Student: The target is a DUF559 domain-containing protein from Pseudomonadota.

Target sequence: MRGPKPKTTARARSLRQSDNDAEDRLWNELRDRRLNGNKFVRQLPIGPYFADFARRELRLVVEIDGSQHAESRRDGIRDVFMTGDGWSVVRFWNVDVLRALPSVLDTILAICDGRLTARVEVADLRFFPAASD

Starting minibinder: MNLSEKEIEEISKALYEKHGKYLKGKPDEEIGALLTKFLFKEYPEFGFTEDDVDVLLERYLEKYQ

A model of the two together, with the target as the first chain:
């Protein structure tokens, strides 16, 4: 039933390339404990979901949202599931990863160091700390 | 995995029979998250994908909310 994707335009291909580039750029900074010795893993399964990046010891999920990302009930369910399962979630737009990577890394470090602990929802940063039990 | 229509109907109904009273009145996002947790707790060897969960949750919310 699901056949091959019949069309790929230069614009659509370019957008997918930007999403992949952002993930690779961030992973290059996170892998092998490169960010102040913090151990991150890639594509960690949490329930039915795969987190883009995760630090298990702090239960921190880092997600990169593509420029075509549409907020939806699915995204809310995913976030509530993860925070209800004891994960904190931070989301960055792919363009911010590509254009402002040092800022992204500083935010991740602030979370890892316990300097950012409160919920944040602004244009270039969404952080949802784990739900309190 | 792709759930059959029969499985979708049976599992969504079972979730409602077991948890419906507890879930009634909660926001849809919270219902979805709790049902996801129940699916993985109560059907641990089923191997639900995100798409499987999405279909089950949509059926539940449409039919029982």
């Amino acid at each position: 039933m699901r056949g091959p994707k019949p069309k790929t335009t230069a614009r659509a291909r370019s957008l997918r390339q930007s999403d992949n580039d952002a993930e690779d750029r961030l992973w290059n900074e996170l892998r092998d404990r490169r960010l102040n010795g913090n151990k991150f893993v890639r594509q960690l399964p949490i329930g039915p979901y795969f987190a883009d990046f995760a630090r298990r010891e702090l239960r921190l999920v880092v997600e990169i949202d593509g420029s075509q990302h549409a907020e939806s009930r699915r995204d809310g369910i995913r976030d509530v599931f993860m925070t209800g399962d004891g994960w904190s979630v931070v989301r960055f737009w792919n363009v911010d990863v590509l254009r402002a990577l040092p800022s992204v890394l500083d935010t991740i470090l602030a979370i890892c160091d316990g300097r950012l602990t409160a919920r944040v929802e602004v244009a270039d940063l969404r952080f949802f700390p784990a739900a309190s039990d | 995995m792709n759930l059959s229509e029969k499985e979708i109907e049976e599992i969504s109904k079972a979730l409602y029979e077991k948890h419906g009273k507890y879930l009634k009145g909660k926001p849809d996002e919270e219902i979805g998250a709790l049902l996801t947790k129940f699916l993985f707790k109560e059907y641990p060897e089923f191997g639900f994908t995100e798409d499987d969960v999405d279909v089950l949750l949509e059926r539940y919310l449409e039919k029982y909310q």

Tutor: Every structure and effect here is a computer prediction, with no lab measurement behind it.

Student: What does D28E + D54S do to the binder?

Tutor: It is predicted to be harmless. On binder helix 2, the longer E28 keeps D28's salt bridge to target R73. On helix 3, D54 packs and pairs with target R74, whereas S54 only grazes it, so that salt bridge seems dispensable here. The starting sequence remains the best design so far.

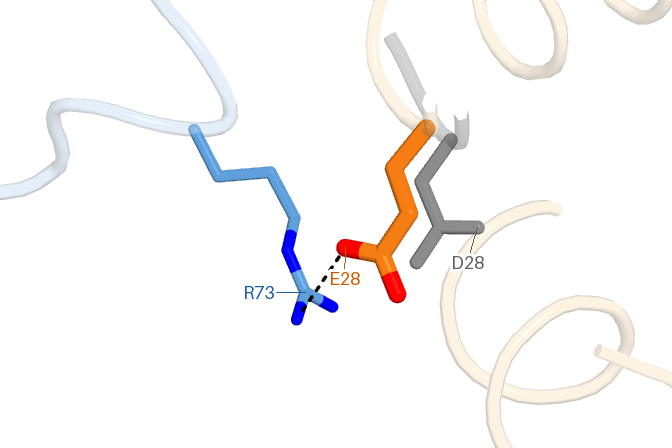
D28E beside target R73, with the old side chain gray, the new one orange and target residues blue. Only one of the repeated predictions is pictured each time, with dashes for its possible hydrogen bonds; the discussion ignores those that don't recur across predictions.

Student: And E29D + T36K?

Tutor: Predicted binding is much weaker, and the variant has no reliable placement. Originally, E29 lies against target G76 and I77, and T36 against target P48 and F81. Aspartate shortens the reach and lysine brings charge to a nonpolar patch; either could be responsible.

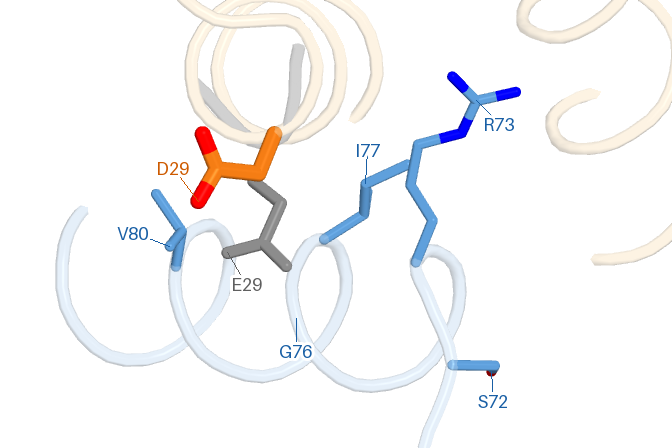
E29D overlaid on the earlier pose, near target S72, R73, G76, I77 and V80.

Student: What about A33V + F40Y?

Tutor: This pair is predicted to be very harmful, leaving the docking uncertain. A33 nestles against target V80 and F81, where valine may be too bulky. F40 covers target G47 and P48, which may not accommodate tyrosine's hydroxyl.

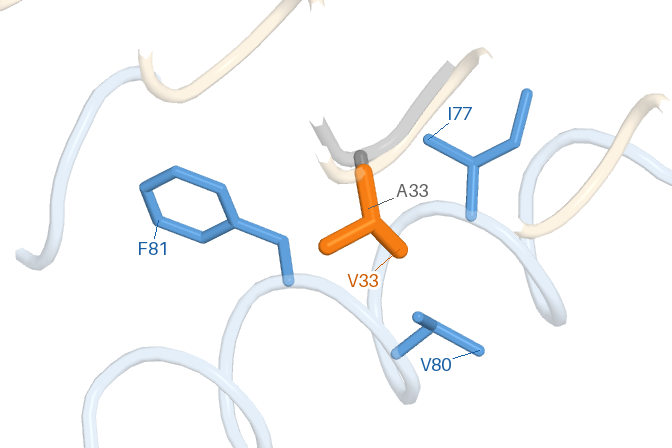
A33V overlaid on the earlier pose, near target I77, V80 and F81.

Student: How does E29N + D54L fare?

Tutor: Predicted binding is weaker. N29 still meets target G76 but trades I77 for V80. L54 rests against target R74 without aspartate's salt bridge. Since the D54S variant tolerates losing that bridge, I suspect N29 or leucine's greasy bulk.

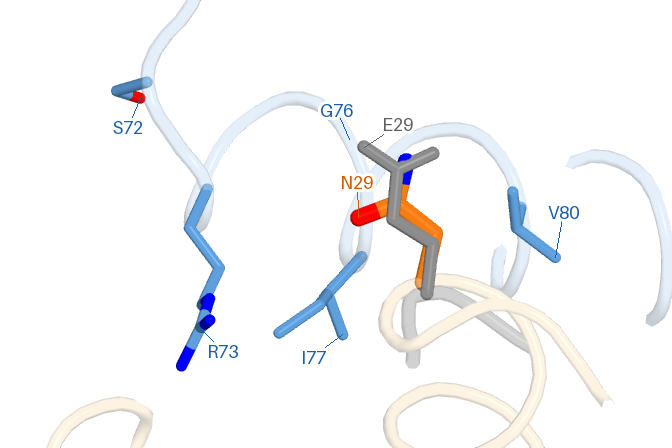
E29N among target S72, R73, G76, I77 and V80.

Student: What happens with A33S + V53A?

Tutor: Predicted binding drops sharply, with no trustworthy arrangement. Serine puts a hydroxyl where A33 faces target V80 and F81, while alanine trims the valine that touches target P48. Both plausibly erode nonpolar packing.

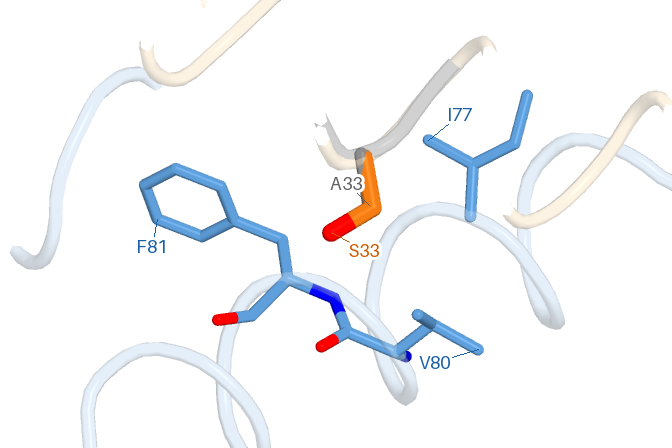
A33S overlaid on the earlier pose, near target I77, V80 and F81.

Student: And E30Y + L57F?

Tutor: Together they are predicted to be harmful. E30 only brushes target V80, and Y30 makes no lasting contact. L57 sits against target I77, while F57 reaches both I77 and R73. That added contact doesn't explain the decline.

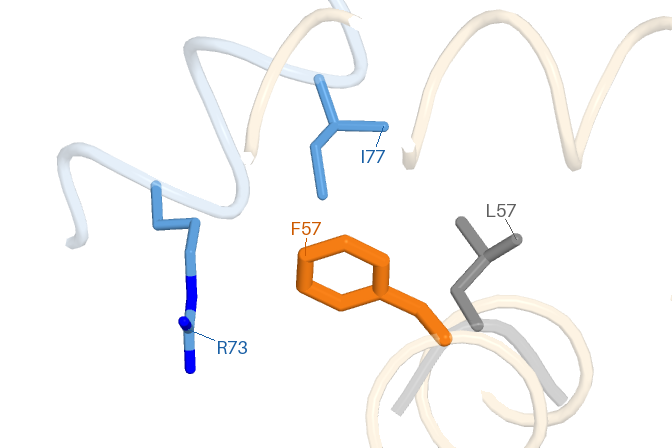
L57F beside target R73 and I77.

Student: What about the charge reversals K37E + E50K?

Tutor: Predicted binding is far weaker, and the binder's position becomes unclear. K37 hardly touches target F81, but E50 leans on target Y49 and forms salt bridges with target R74 and R78. Lysine could repel those arginines, though K37E may contribute too.

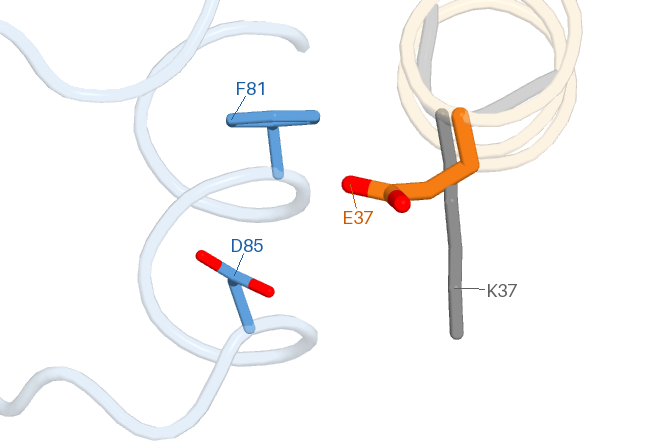
K37E overlaid on the earlier pose, near target F81 and D85.

Student: Suppose it is K37I + E50D?

Tutor: That is also predicted to be very harmful, with no dependable docking. D50 keeps the charge but may fall short of target Y49, R74 and R78. Isoleucine's branching beside target F81 is another possible cause.

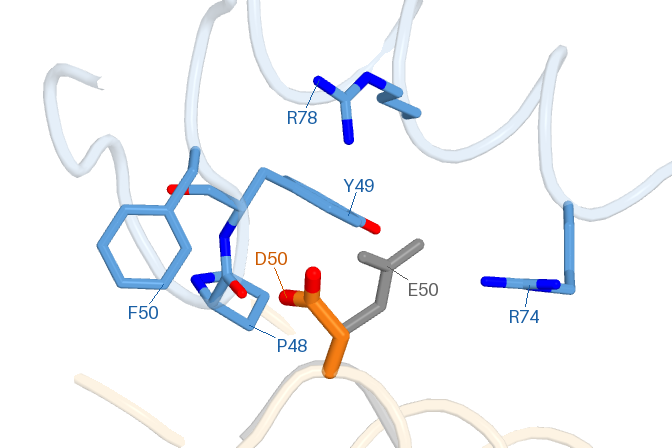
E50D overlaid on the earlier pose, near target P48, Y49, F50, R74 and R78.

Student: What does E29K + L61I do?

Tutor: It greatly weakens predicted binding and leaves the placement in doubt. Replacing E29, which lies on target G76 and I77, puts a positive charge near target R73. L61 rests on that same arginine, and isoleucine's different shape may fit it poorly.

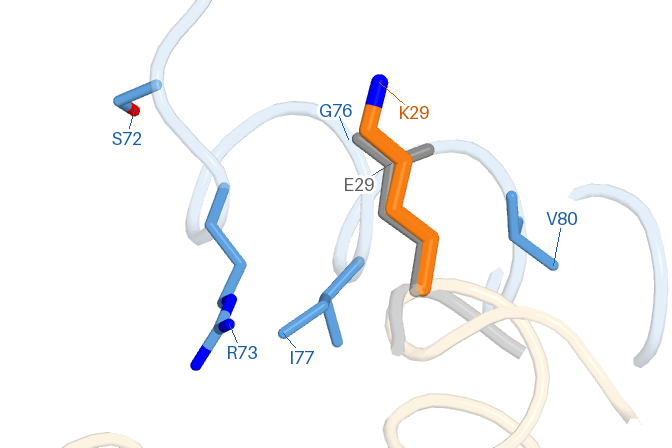
E29K with target S72, R73, G76, I77 and V80.

Student: And K37P + E50S?

Tutor: Predicted binding falls steeply, without a credible complex. Proline may distort binder helix 2 near target F81, and serine lacks the charge and reach that E50 offers target R74 and R78.

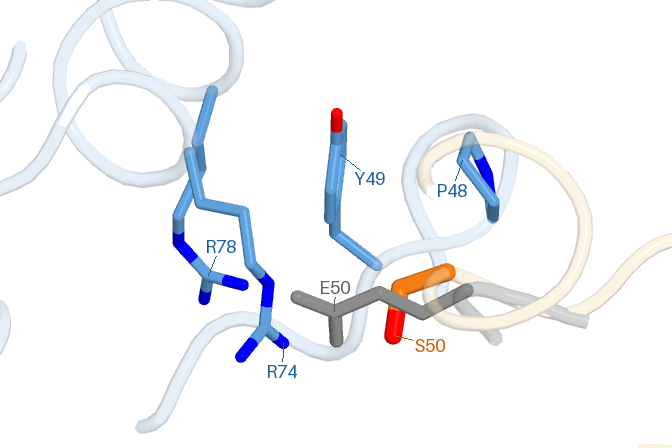
E50S overlaid on the earlier pose, near target P48, Y49, R74 and R78.

Student: How about E30F + V53Q?

Tutor: The pair is predicted to be harmless. F30, like E30, merely skims target V80. Q53 gives up valine's packing on target P48 and lightly touches Y49. Binder T36 and K37 settle against target Y49 and F81, respectively. Meanwhile, D28 loses target R73, and E50 loses target Y49 and R78. These shifts may cancel, and the starting sequence stays the best design so far.

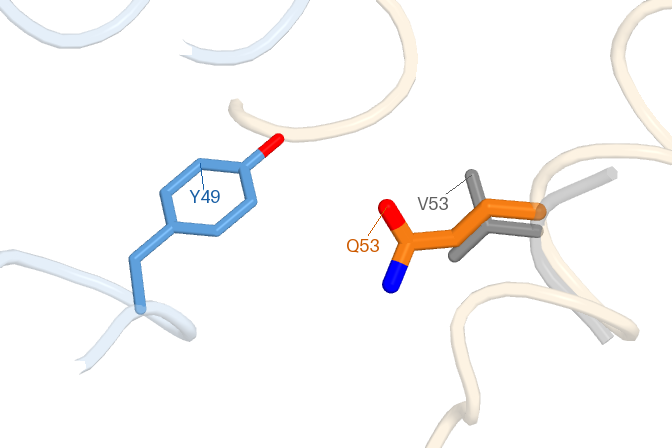
V53Q beside target Y49, with the old binder overlaid on the new pose.

Student: What comes of D28A + E58D?

Tutor: Predicted binding is stronger. A28 gives up the salt bridge to target R73, but D58 forms one from helix 3, where E58 had no stable contact. Binder D54 also pairs with R73, T36 gains target Y49, and K37 settles on target F81. E50 loses target Y49 and R78, and V53 leaves target P48.

Gathering acids around R73 may be the benefit, though neither swap is tested alone. This becomes the best design so far.

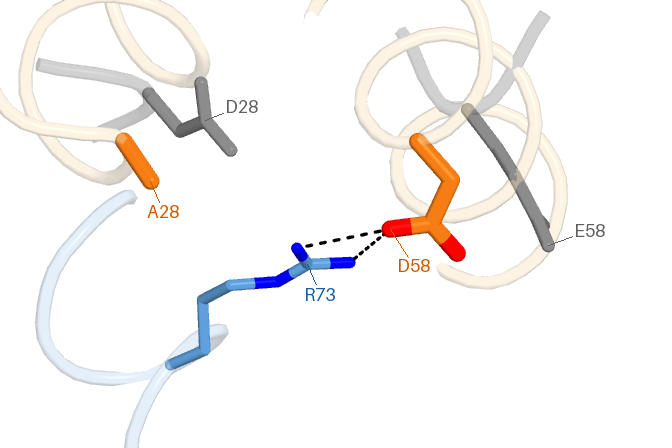
D28A + E58D around target R73.

Student: On that new design, what about E30L + L57F?

Tutor: Predicted binding is much weaker, with no convincing fit. E30 is only marginally in touch with target V80, whereas L57 now lies against target R73. Both variants containing F57 decline, while the one with F30 holds steady, so crowding at 57 is the likelier cause.

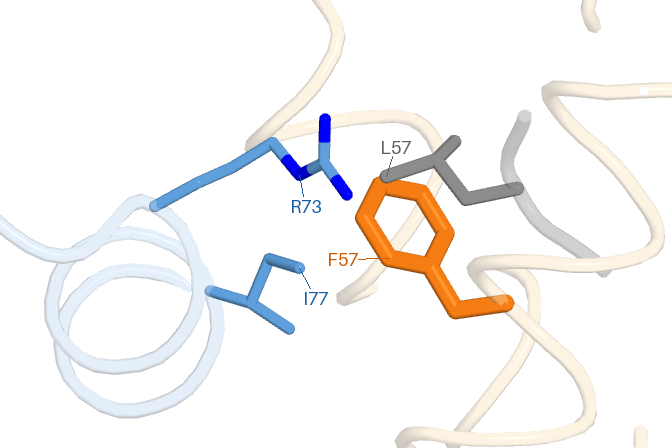
L57F beside target R73 and I77.

Student: And E50D + L57Q?

Tutor: These swaps are predicted to be very harmful, and the binding mode is unresolved. E50 now packs against target R74, which aspartate may struggle to reach. Glutamine makes L57's nonpolar contact with target R73 more polar. Their effects can't be separated.

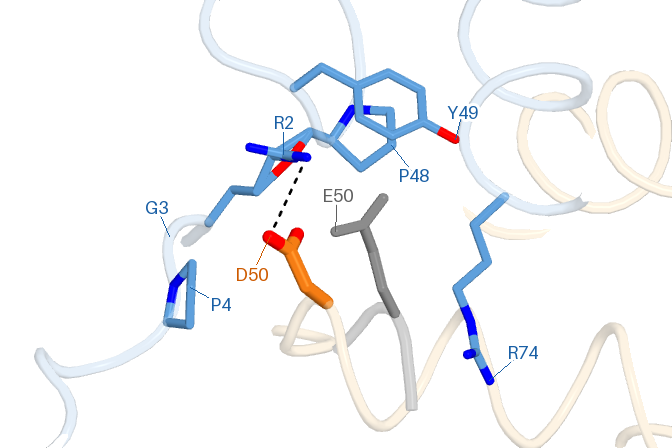
E50D with target R2, G3, P4, P48, Y49 and R74.

Student: What does E30M + E50K give?

Tutor: Far weaker predicted binding, again without a settled position. M30 changes a peripheral residue near target V80, while K50 puts positive charge beside target R74. Every variant replacing E50 does badly, suggesting that both its length and charge matter, although each carries another swap.

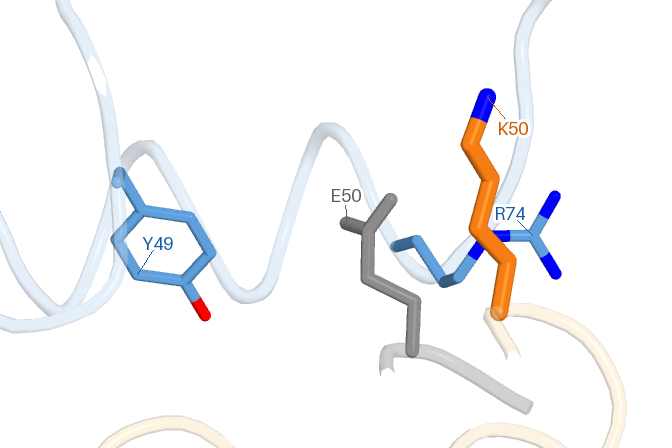
E50K beside target Y49 and R74.

Student: What about A28D + T36V?

Tutor: This is predicted to be helpful, and becomes the best design so far. Neither A28 nor the restored D28 holds a steady contact. V36 meets target P48, Y49 and F81, just as T36 does. Exchanging threonine's hydroxyl for a methyl plausibly suits that nonpolar patch, but D28 could help through longer-range attraction or helix stability.

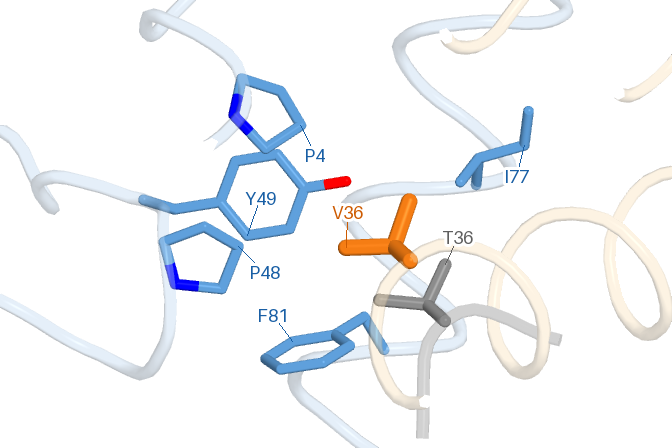
T36V among target P4, P48, Y49, I77 and F81.

Student: Which design is best overall?

Tutor: That last variant, which differs from the start by T36V + E58D and has a confidently predicted interface.

Its sequence is: MNLSEKEIEEISKALYEKHGKYLKGKPDEEIGALLVKFLFKEYPEFGFTEDDVDVLLDRYLEKYQ

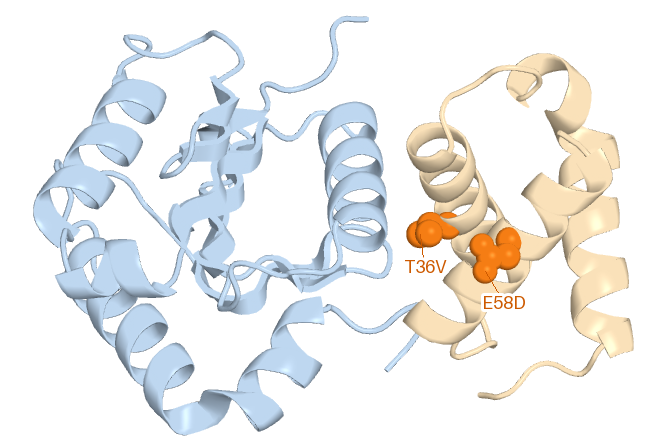
The final complex, with the target pale blue, the binder pale orange and side chains differing from the start as orange spheres.

Student: So what does this target want from a binder?

Tutor: The predictions favor closely fitting nonpolar groups on binder helix 2. That means small A33 against target V80 and F81, V36 against target P48, Y49 and F81, and aromatic F40 over target G47 and P48. The long side chains of E29 and K37 add packing, the first on target G76 and I77, the second on F81.

On helix 3, they favor acids facing the target's arginines: D51 pairs with R74, D58 with R73, and D54 with both. E50 packs along R74, and L57 along R73.

They disfavor replacing E29 or E50, especially with lysine, putting bulk or polarity at 33 or 57, and placing charge at 36. Because the swaps come in pairs, each of these preferences remains an inference.